A binder for this site must cover a long helical surface of mixed chemistry: a largely acidic stretch, exposed hydrophobic side chains, and a cluster of positive charges toward one end. How should it distribute charge and bulk along its own helices?

The target is a t-SNARE coiled-coil homology domain-containing protein from the spider Araneus ventricosus: MSVDETIDRNRRNRGVVTAAVTNVIKSVEAEFAKEVSDIEVLQDKLNILVKRETDLQTLDETINGQIKLVELEKEVEHELEYGDSIIRCKGKIRRFIDKQRCSNVNAAVITRQINNKKIA

The starting design is a two-helix minibinder of 64 residues: SEVEEAEDAVRDALIRRLERYIDEVIESGDEDDADDLKDQVEFLRKKRARLRVLLARAKAKEAQ

Structure prediction before any mutation:
């Protein structure tokens, strides 16, 4: 297999992964658009994003080492766009999950404070 | 030799652009998104490190 054929295959493989990432990001946005978002669904999507991010990093490193120098700048710019999109989406999910956990902890703390006053 | 120097200059210019972008991301970072900022900077630093490896390989090959 020629060097050009190997690069084309790696780019096609990355295209499949980036399409899957785009679809997951859209499904995360759709879940947040619901009146009540399902935390378990969002956790599953977060896990998928983390795996796809790792896959993309490996593919990007391989492709960057194979392509012509004139193409490298455009390639890196494309990689930064996807990297930023993934980071923003993961952050949104994590903040939502943390907010739900914080609300539950605060309710438990208030209940314990009320019970402590009854004992005293 | 001139071609090799020009290619190395292009690689070095790309590294410097990325360094500038990292500085801009840090300067413009929103405190409410501190974890996102940390992840973004780490991602960018990994990209910079990879580009530096590619440049070092090119320079080593030129010395042969």
């Amino acid at each position: 297999m020629s060097v050009d054929e190997t690069i084309d295959r790696n780019r096609r493989n990355r295209g499949v992964v980036t399409a899957a990432v785009t679809n997951v990001i859209k499904s995360v946005e759709a879940e947040f658009a619901k009146e009540v978002s399902d935390i378990e669904v969002l956790q599953d999507k977060l896990n998928i994003l983390v795996k796809r991010e790792t896959d993309l990093q490996t593919l990007d490193e391989t492709i960057n080492g194979q392509i012509k120098l004139v193409e490298l700048e455009k390639e890196v710019e494309h990689e930064l766009e996807y990297g930023d999109s993934i980071i923003r989406c993961k952050g949104k999910i994590r903040r939502f999950i943390d907010k739900q956990r914080c609300s539950n902890v605060n309710a438990a703390v208030i209940t314990r404070q009320i019970n402590n006053k009854k004992i005293a | 030799s001139e071609v090799e120097e020009a290619e190395d200059a292009v690689r070095d210019a790309l590294i410097r652009r990325l360094e500038r972008y990292i500085d801009e991301v840090i300067e413009s970072g929103d405190e409410d998104d501190a974890d996102d900022l940390k992840d973004q900077v780490e991602f960018l630093r990994k990209k910079r490190a990879r580009l530096r490896v590619l440049l070092a390989r090119a320079k080593a090959k030129e010395a042969q």

However plausible they look, all structures and binding effects here are computed, not measured. Each candidate makes replacements in the working design, the best binder so far.

## Candidate 1

Problem: Binder Val10, in the first helix, rests against target Leu69. What happens with alanine in its place?

Solution: Predicted binding is essentially unchanged, and the working design keeps valine. Alanine only grazes Leu69, and binder Asp33 loses its salt bridge to target Arg95, suggesting that neither contact is decisive.

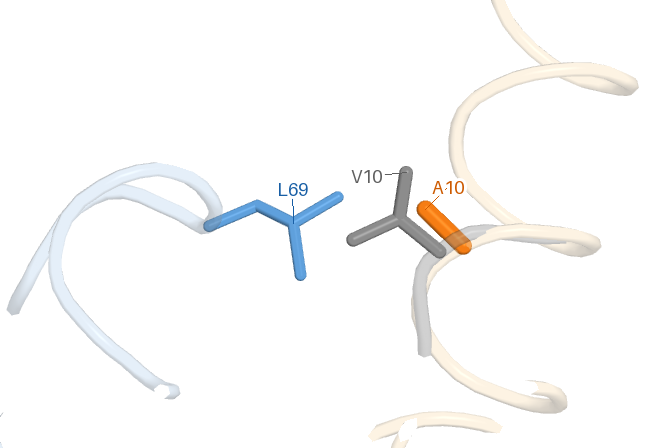
Alanine in place of Val10 beside Leu69, with the old side chain gray, the new orange and the target blue. Dashes in these pictures mark polar contacts in a single prediction; only those that persist from model to model count as bonds in the text.

## Candidate 2

Problem: Binder Arg17 pairs with target Glu73 and Glu77, while Asp35, in the second helix, has no steady partner. What do asparagine in place of Arg17 and arginine in place of Asp35 do?

Solution: Predicted binding is improved, and both enter the working design. Asn17 gives up the salt bridges, but Arg35 forms one with target Asp98 and lies against Arg94 despite their like charges. This new pairing may outweigh the loss, though neither replacement is tested alone.

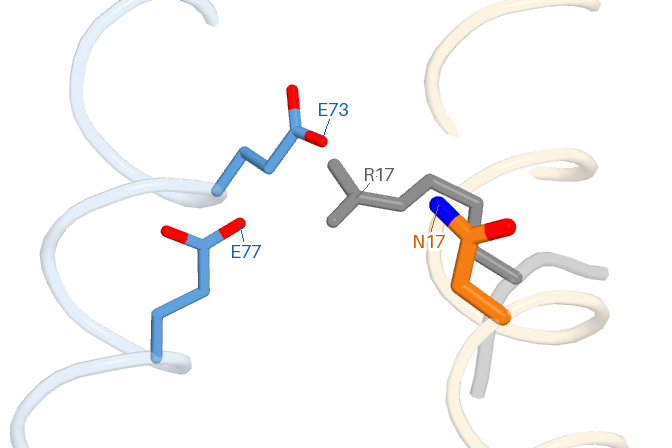
Asparagine in place of Arg17, near target Glu73 and Glu77.

## Candidate 3

Problem: Binder Arg11 leans on target Leu69, and Asp39 pairs with target Arg94. How do methionine in place of Arg11 and glutamine in place of Asp39 fare?

Solution: Predicted binding is much weaker, with no reliable arrangement of the complex. Neutral glutamine cannot form a salt bridge, but either replacement could be responsible.

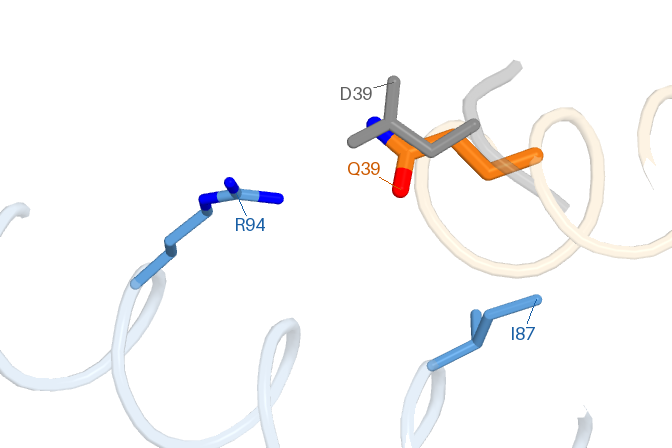
Glutamine in place of Asp39, with target Ile87 and Arg94.

## Candidate 4

Problem: Binder Arg35 pairs with target Asp98, while Phe43 covers target Leu80, Gly83 and Ile87. What follows from aspartate in place of Arg35 and isoleucine in place of Phe43?

Solution: The predicted effect is strongly negative, and the binder's placement is uncertain. Aspartate could repel Asp98, while branched isoleucine may fit poorly where glycine leaves room for a flat ring.

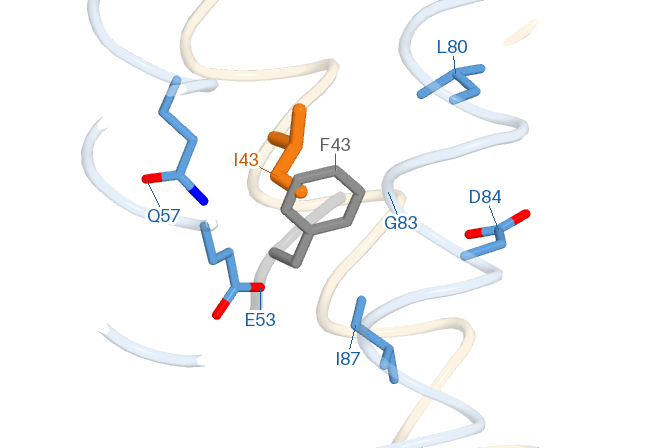
Isoleucine in place of Phe43, overlaid on the earlier pose near target Leu80, Gly83 and Ile87.

## Candidate 5

Problem: Binder Leu14 sits against target Leu72 and Glu73. What does phenylalanine in its place do?

Solution: It is predicted to destabilize the complex greatly, leaving no trustworthy pose. Both side chains are hydrophobic, so the ring's size or shape is the likely difficulty.

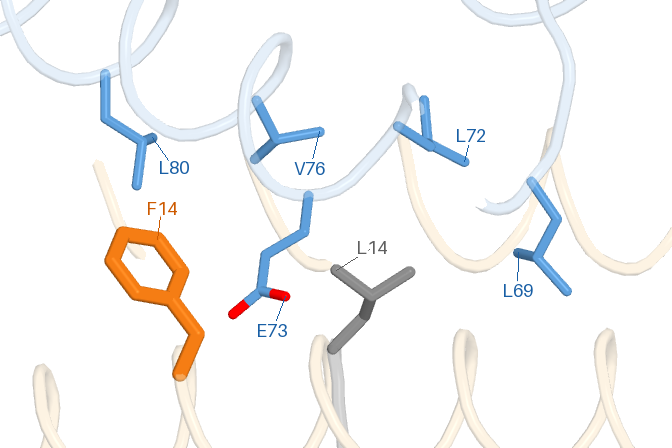
Phenylalanine in place of Leu14, overlaid on the earlier pose near target Leu72 and Glu73.

## Candidate 6

Problem: Binder Arg11 contacts target Leu69. How does alanine in its place compare?

Solution: Predicted binding is sharply reduced, and the docking becomes doubtful. Arginine's long side chain may cover Leu69, or its charge may suit this acidic region; alanine offers neither.

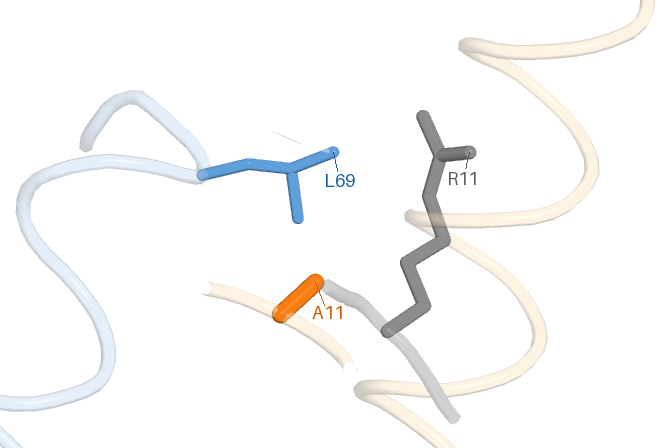
Alanine in place of Arg11, beside target Leu69.

## Candidate 7

Problem: Binder Leu54, late in the second helix, lies over target Asn64 and Gly65. What comes of asparagine in its place?

Solution: Predicted binding is far weaker, with no dependable pose. Leucine probably fills the space above the glycine, which a polar amide would do poorly.

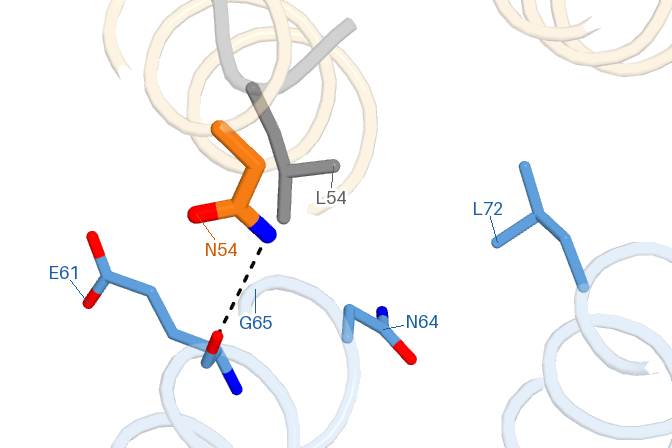
Asparagine in place of Leu54, near target Asn64 and Gly65.

## Candidate 8

Problem: Binder Leu44 brushes target Leu80 and Asp84, and Leu54 covers target Asn64 and Gly65. What about glutamate in place of Leu44 and isoleucine in place of Leu54?

Solution: The pair is predicted to destabilize the complex severely, and no convincing arrangement emerges. Glutamate could repel Asp84, and isoleucine's branching could spoil the fit; their effects cannot be separated.

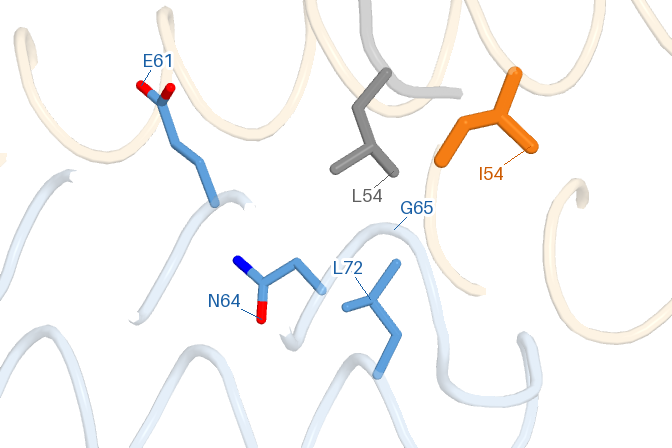
Isoleucine in place of Leu54, overlaid on the earlier pose near target Asn64 and Gly65.

## Candidate 9

Problem: Binder Tyr21 hydrogen-bonds to target Asp84. What changes with methionine in its place?

Solution: Predicted binding is reduced. Met21 settles against target Leu80 but cannot make the hydrogen bond, and its flexible chain may substitute poorly for a ring.

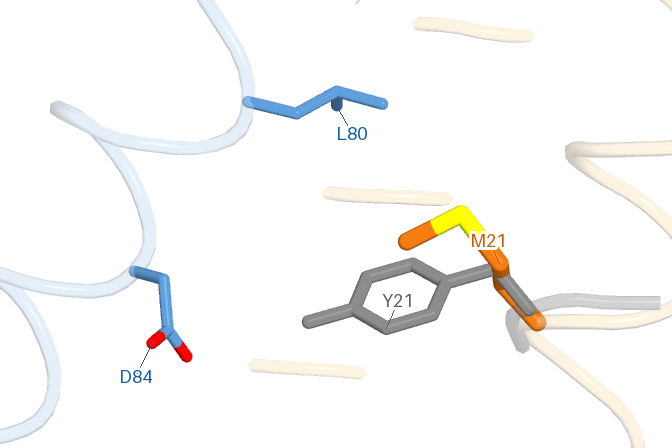
Methionine in place of Tyr21, with target Leu80 and Asp84.

## Candidate 10

Problem: Binder Leu18 and Phe43 both touch target Leu80. How do alanine in place of Leu18 and tyrosine in place of Phe43 perform?

Solution: Predicted binding falls steeply, and the binder has no assured position. Alanine may leave a gap, or tyrosine's hydroxyl may crowd the interface.

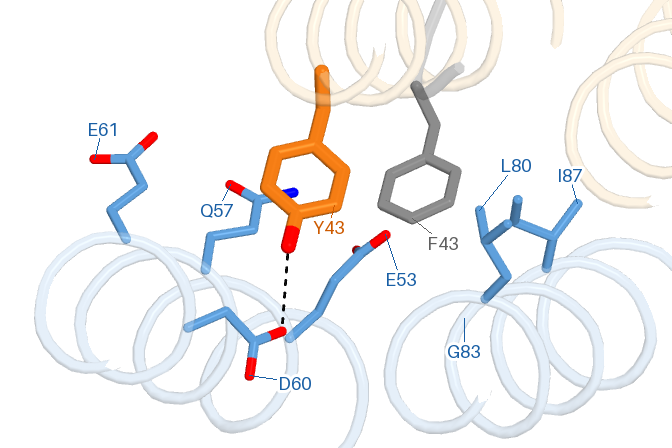
Tyrosine in place of Phe43, near target Leu80, Gly83 and Ile87.

## Candidate 11

Problem: Binder Asp36 touches target Gly91 and pairs with Arg95, while Phe43 lies over target Gly83. What results from valine in place of Asp36 and leucine in place of Phe43?

Solution: The predicted effect is heavily negative, without a credible pose. Losing the charge, the ring or both could explain it.

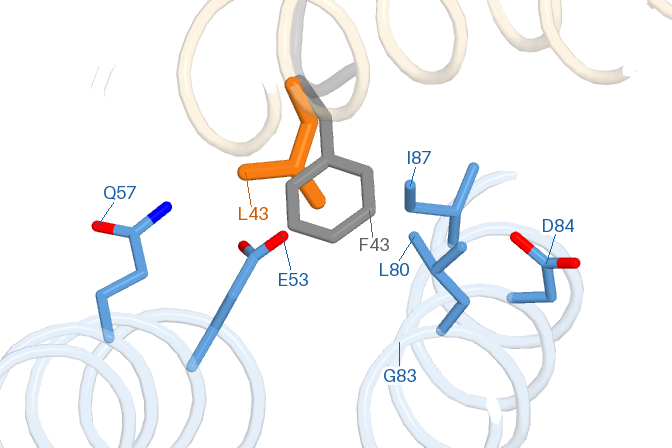
Leucine in place of Phe43, near target Leu80, Gly83 and Ile87.

## Candidate 12

Problem: Binder Arg50 lies against target Glu61 and forms a salt bridge with it. What does phenylalanine in its place do?

Solution: Predicted binding is stronger, and Phe50 joins the working design. The ring rests on target Glu61 and Asn64. Binder Tyr21 and Leu44 now press on target Leu80, and binder Lys47 regains a salt bridge to target Asp60. Closer packing seems to repay the lost charge pair, which water would weaken anyway.

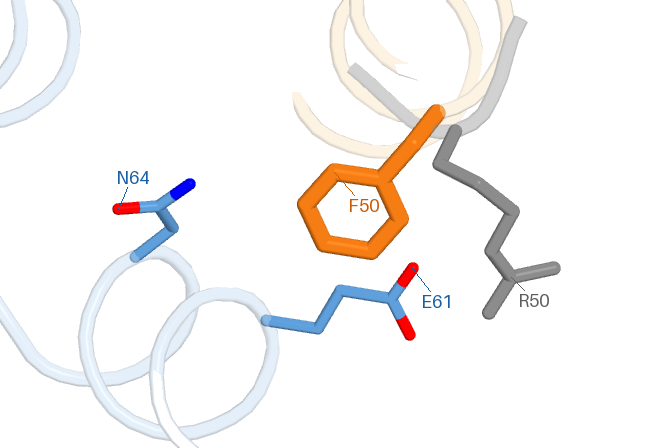
Phenylalanine in place of Arg50, with target Glu61 and Asn64.

## Candidate 13

Problem: Binder Leu44 meets target Leu80, and Phe50 meets target Glu61 and Asn64. What follows from phenylalanine in place of Leu44 and tyrosine in place of Phe50?

Solution: Predicted binding is greatly reduced, and the pose is unreliable. Both replacements add bulk, so crowding at either position is possible.

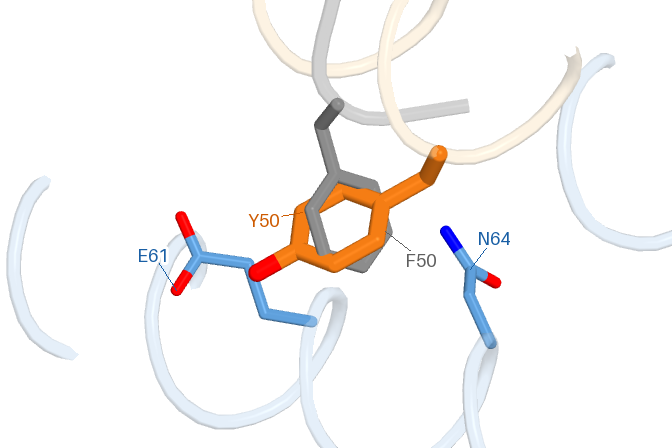
Tyrosine in place of Phe50, near target Glu61 and Asn64.

## Candidate 14

Problem: Binder Asn17 hardly reaches target Glu73, and Asp39 pairs with target Arg94. How do lysine in place of Asn17 and glutamate in place of Asp39 fare?

Solution: Predicted binding is much improved, and the working design takes both. Lys17 forms salt bridges with target Glu73 and Glu77, while Glu39 reaches target Lys90 as well as Arg94. Longer side chains of complementary charge probably help, though the credit cannot be divided.

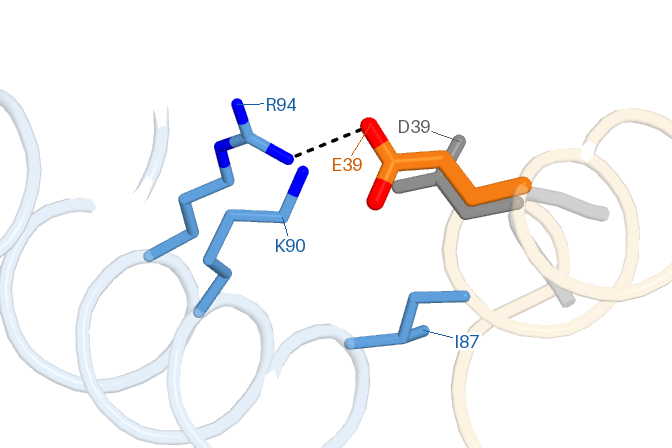
Glutamate in place of Asp39, with target Lys90 and Arg94.

## Candidate 15

Problem: Binder Leu51 only skims target Leu72 and Val76. What happens with serine in its place?

Solution: Predicted binding is far weaker. Ser51 has no steady partner, and the binder shifts, pulling its first helix off target Leu69 and Leu72. Leucine may support the binder's shape more than its light contacts suggest.

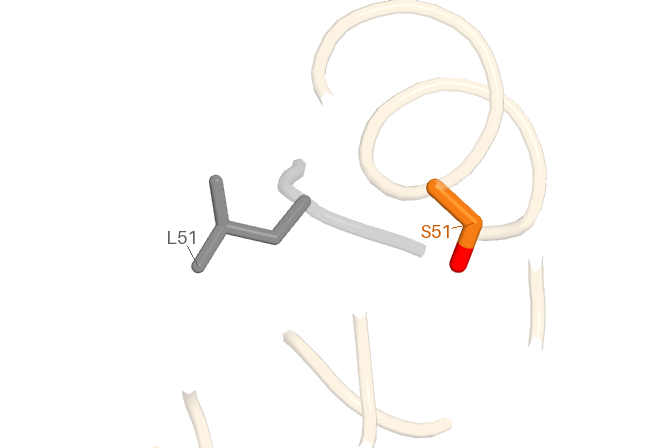
Serine in place of Leu51, with the old binder overlaid on the new pose.

## Candidate 16

Problem: Binder Glu39 pairs with target Lys90 and Arg94, and Leu54 covers target Asn64 and Gly65. What about tryptophan in place of Glu39 and valine in place of Leu54?

Solution: Together they are predicted to destabilize the complex markedly. Trp39 lies against Arg94 without salt bridges, while Val54 keeps leucine's partners. The lost charge is a likely cause, but valine may contribute.

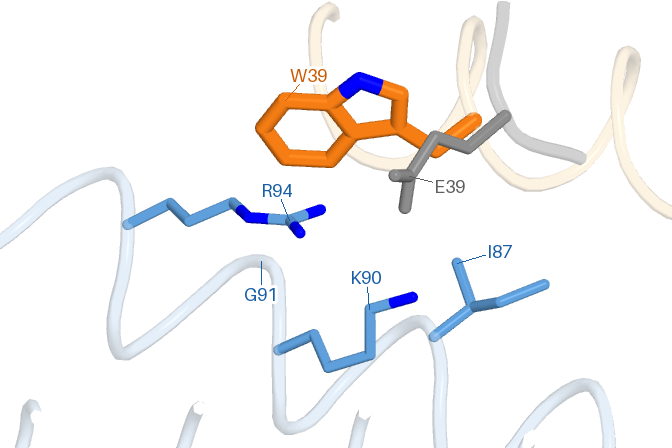
Tryptophan in place of Glu39, near target Lys90 and Arg94.

## Candidate 17

Problem: Binder Leu14 still touches target Leu72 and Glu73. With Lys17, Glu39 and Phe50 now present, how does phenylalanine in its place fare?

Solution: The predicted effect is again strongly negative. The ring contacts target Glu73, Val76 and Glu77 but leaves Leu72, while binder Glu7 and Val10 lose target Leu69. Its bulk appears to unseat this end of the helix.

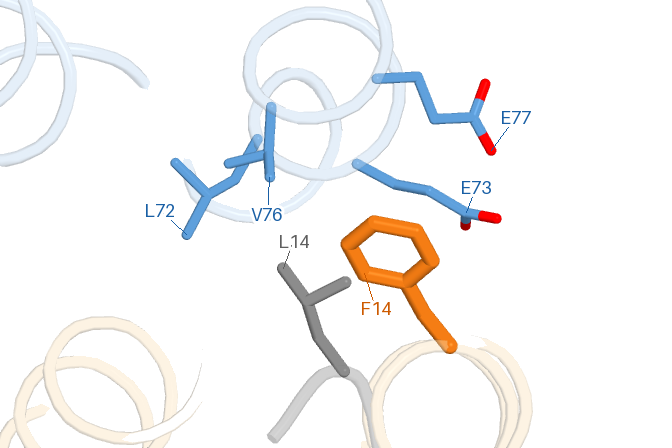
Phenylalanine in place of Leu14, with target Leu72, Glu73, Val76 and Glu77.

## Candidate 18

Problem: Binder Tyr21 rests on target Leu80, and Phe50 on target Glu61. What do asparagine in place of Tyr21 and tyrosine in place of Phe50 do?

Solution: Predicted binding is substantially reduced. Tyr50 adds a hydrogen bond to the backbone of Glu61, but Asn21 scarcely reaches Leu80. Lost packing may dominate, although tyrosine at position 50 could also be costly.

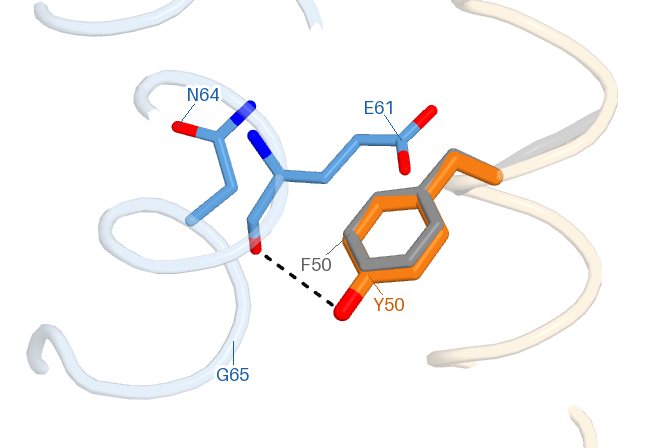
Tyrosine in place of Phe50, near target Glu61, Asn64 and Gly65.

## Candidate 19

Problem: Binder Asp33, in the loop, grazes target Arg95, and Phe43 covers target Leu80, Gly83 and Ile87. What comes of asparagine in place of Asp33 and glutamine in place of Phe43?

Solution: Predicted binding is much weaker. The binder docks differently, and neither new residue holds a steady contact. The missing ring is the likelier cause, though it is never replaced alone.

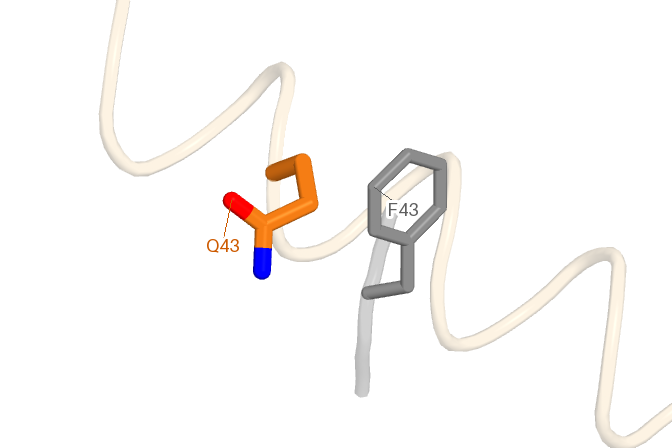
Glutamine in place of Phe43, with the old binder overlaid on the new pose.

## What the target wants

The best design is candidate 14, carrying Lys17, Arg35, Glu39 and Phe50, with a confidently modelled interface and far stronger predicted binding than the start: SEVEEAEDAVRDALIRKLERYIDEVIESGDEDDARDLKEQVEFLRKKRAFLRVLLARAKAKEAQ

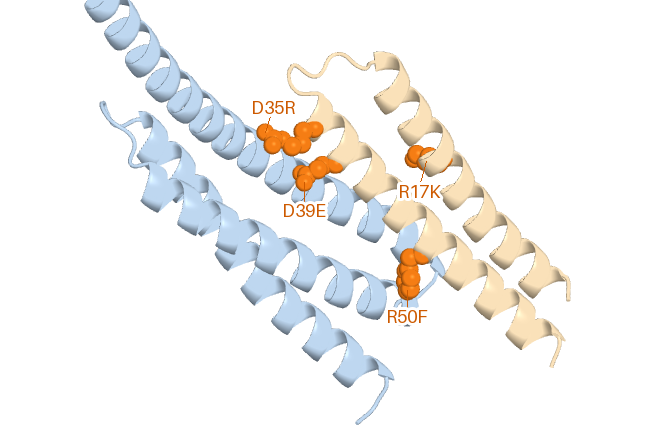
The final complex, with the target pale blue, the binder pale orange and side chains that differ from the start as orange spheres.

The predictions favor a hydrophobic center, with binder Phe43 over target Leu80, Gly83 and Ile87, supported by binder Tyr21 and Leu44. Toward one end, they favor Arg11 against target Leu69, Leu14 against target Leu72, Phe50 on target Glu61 and Leu54 over target Gly65. Binder position 10 tolerates alanine.

Around this center, the favored charges complement their neighbors: binder Lys17 faces target Glu73 and Glu77, Lys47 faces target Asp60 and Glu79, and Arg35 faces target Asp98. Acidic binder residues meet the target's basic cluster, Glu39 at Lys90 and Arg94, and Asp36 at Arg95.

Single replacements argue against phenylalanine at binder position 14, alanine at 11, methionine at 21 and small polar residues at 51 or 54. Paired replacements suggest, less firmly, keeping Phe43 and the negative charge at 39, and avoiding tyrosine at 50.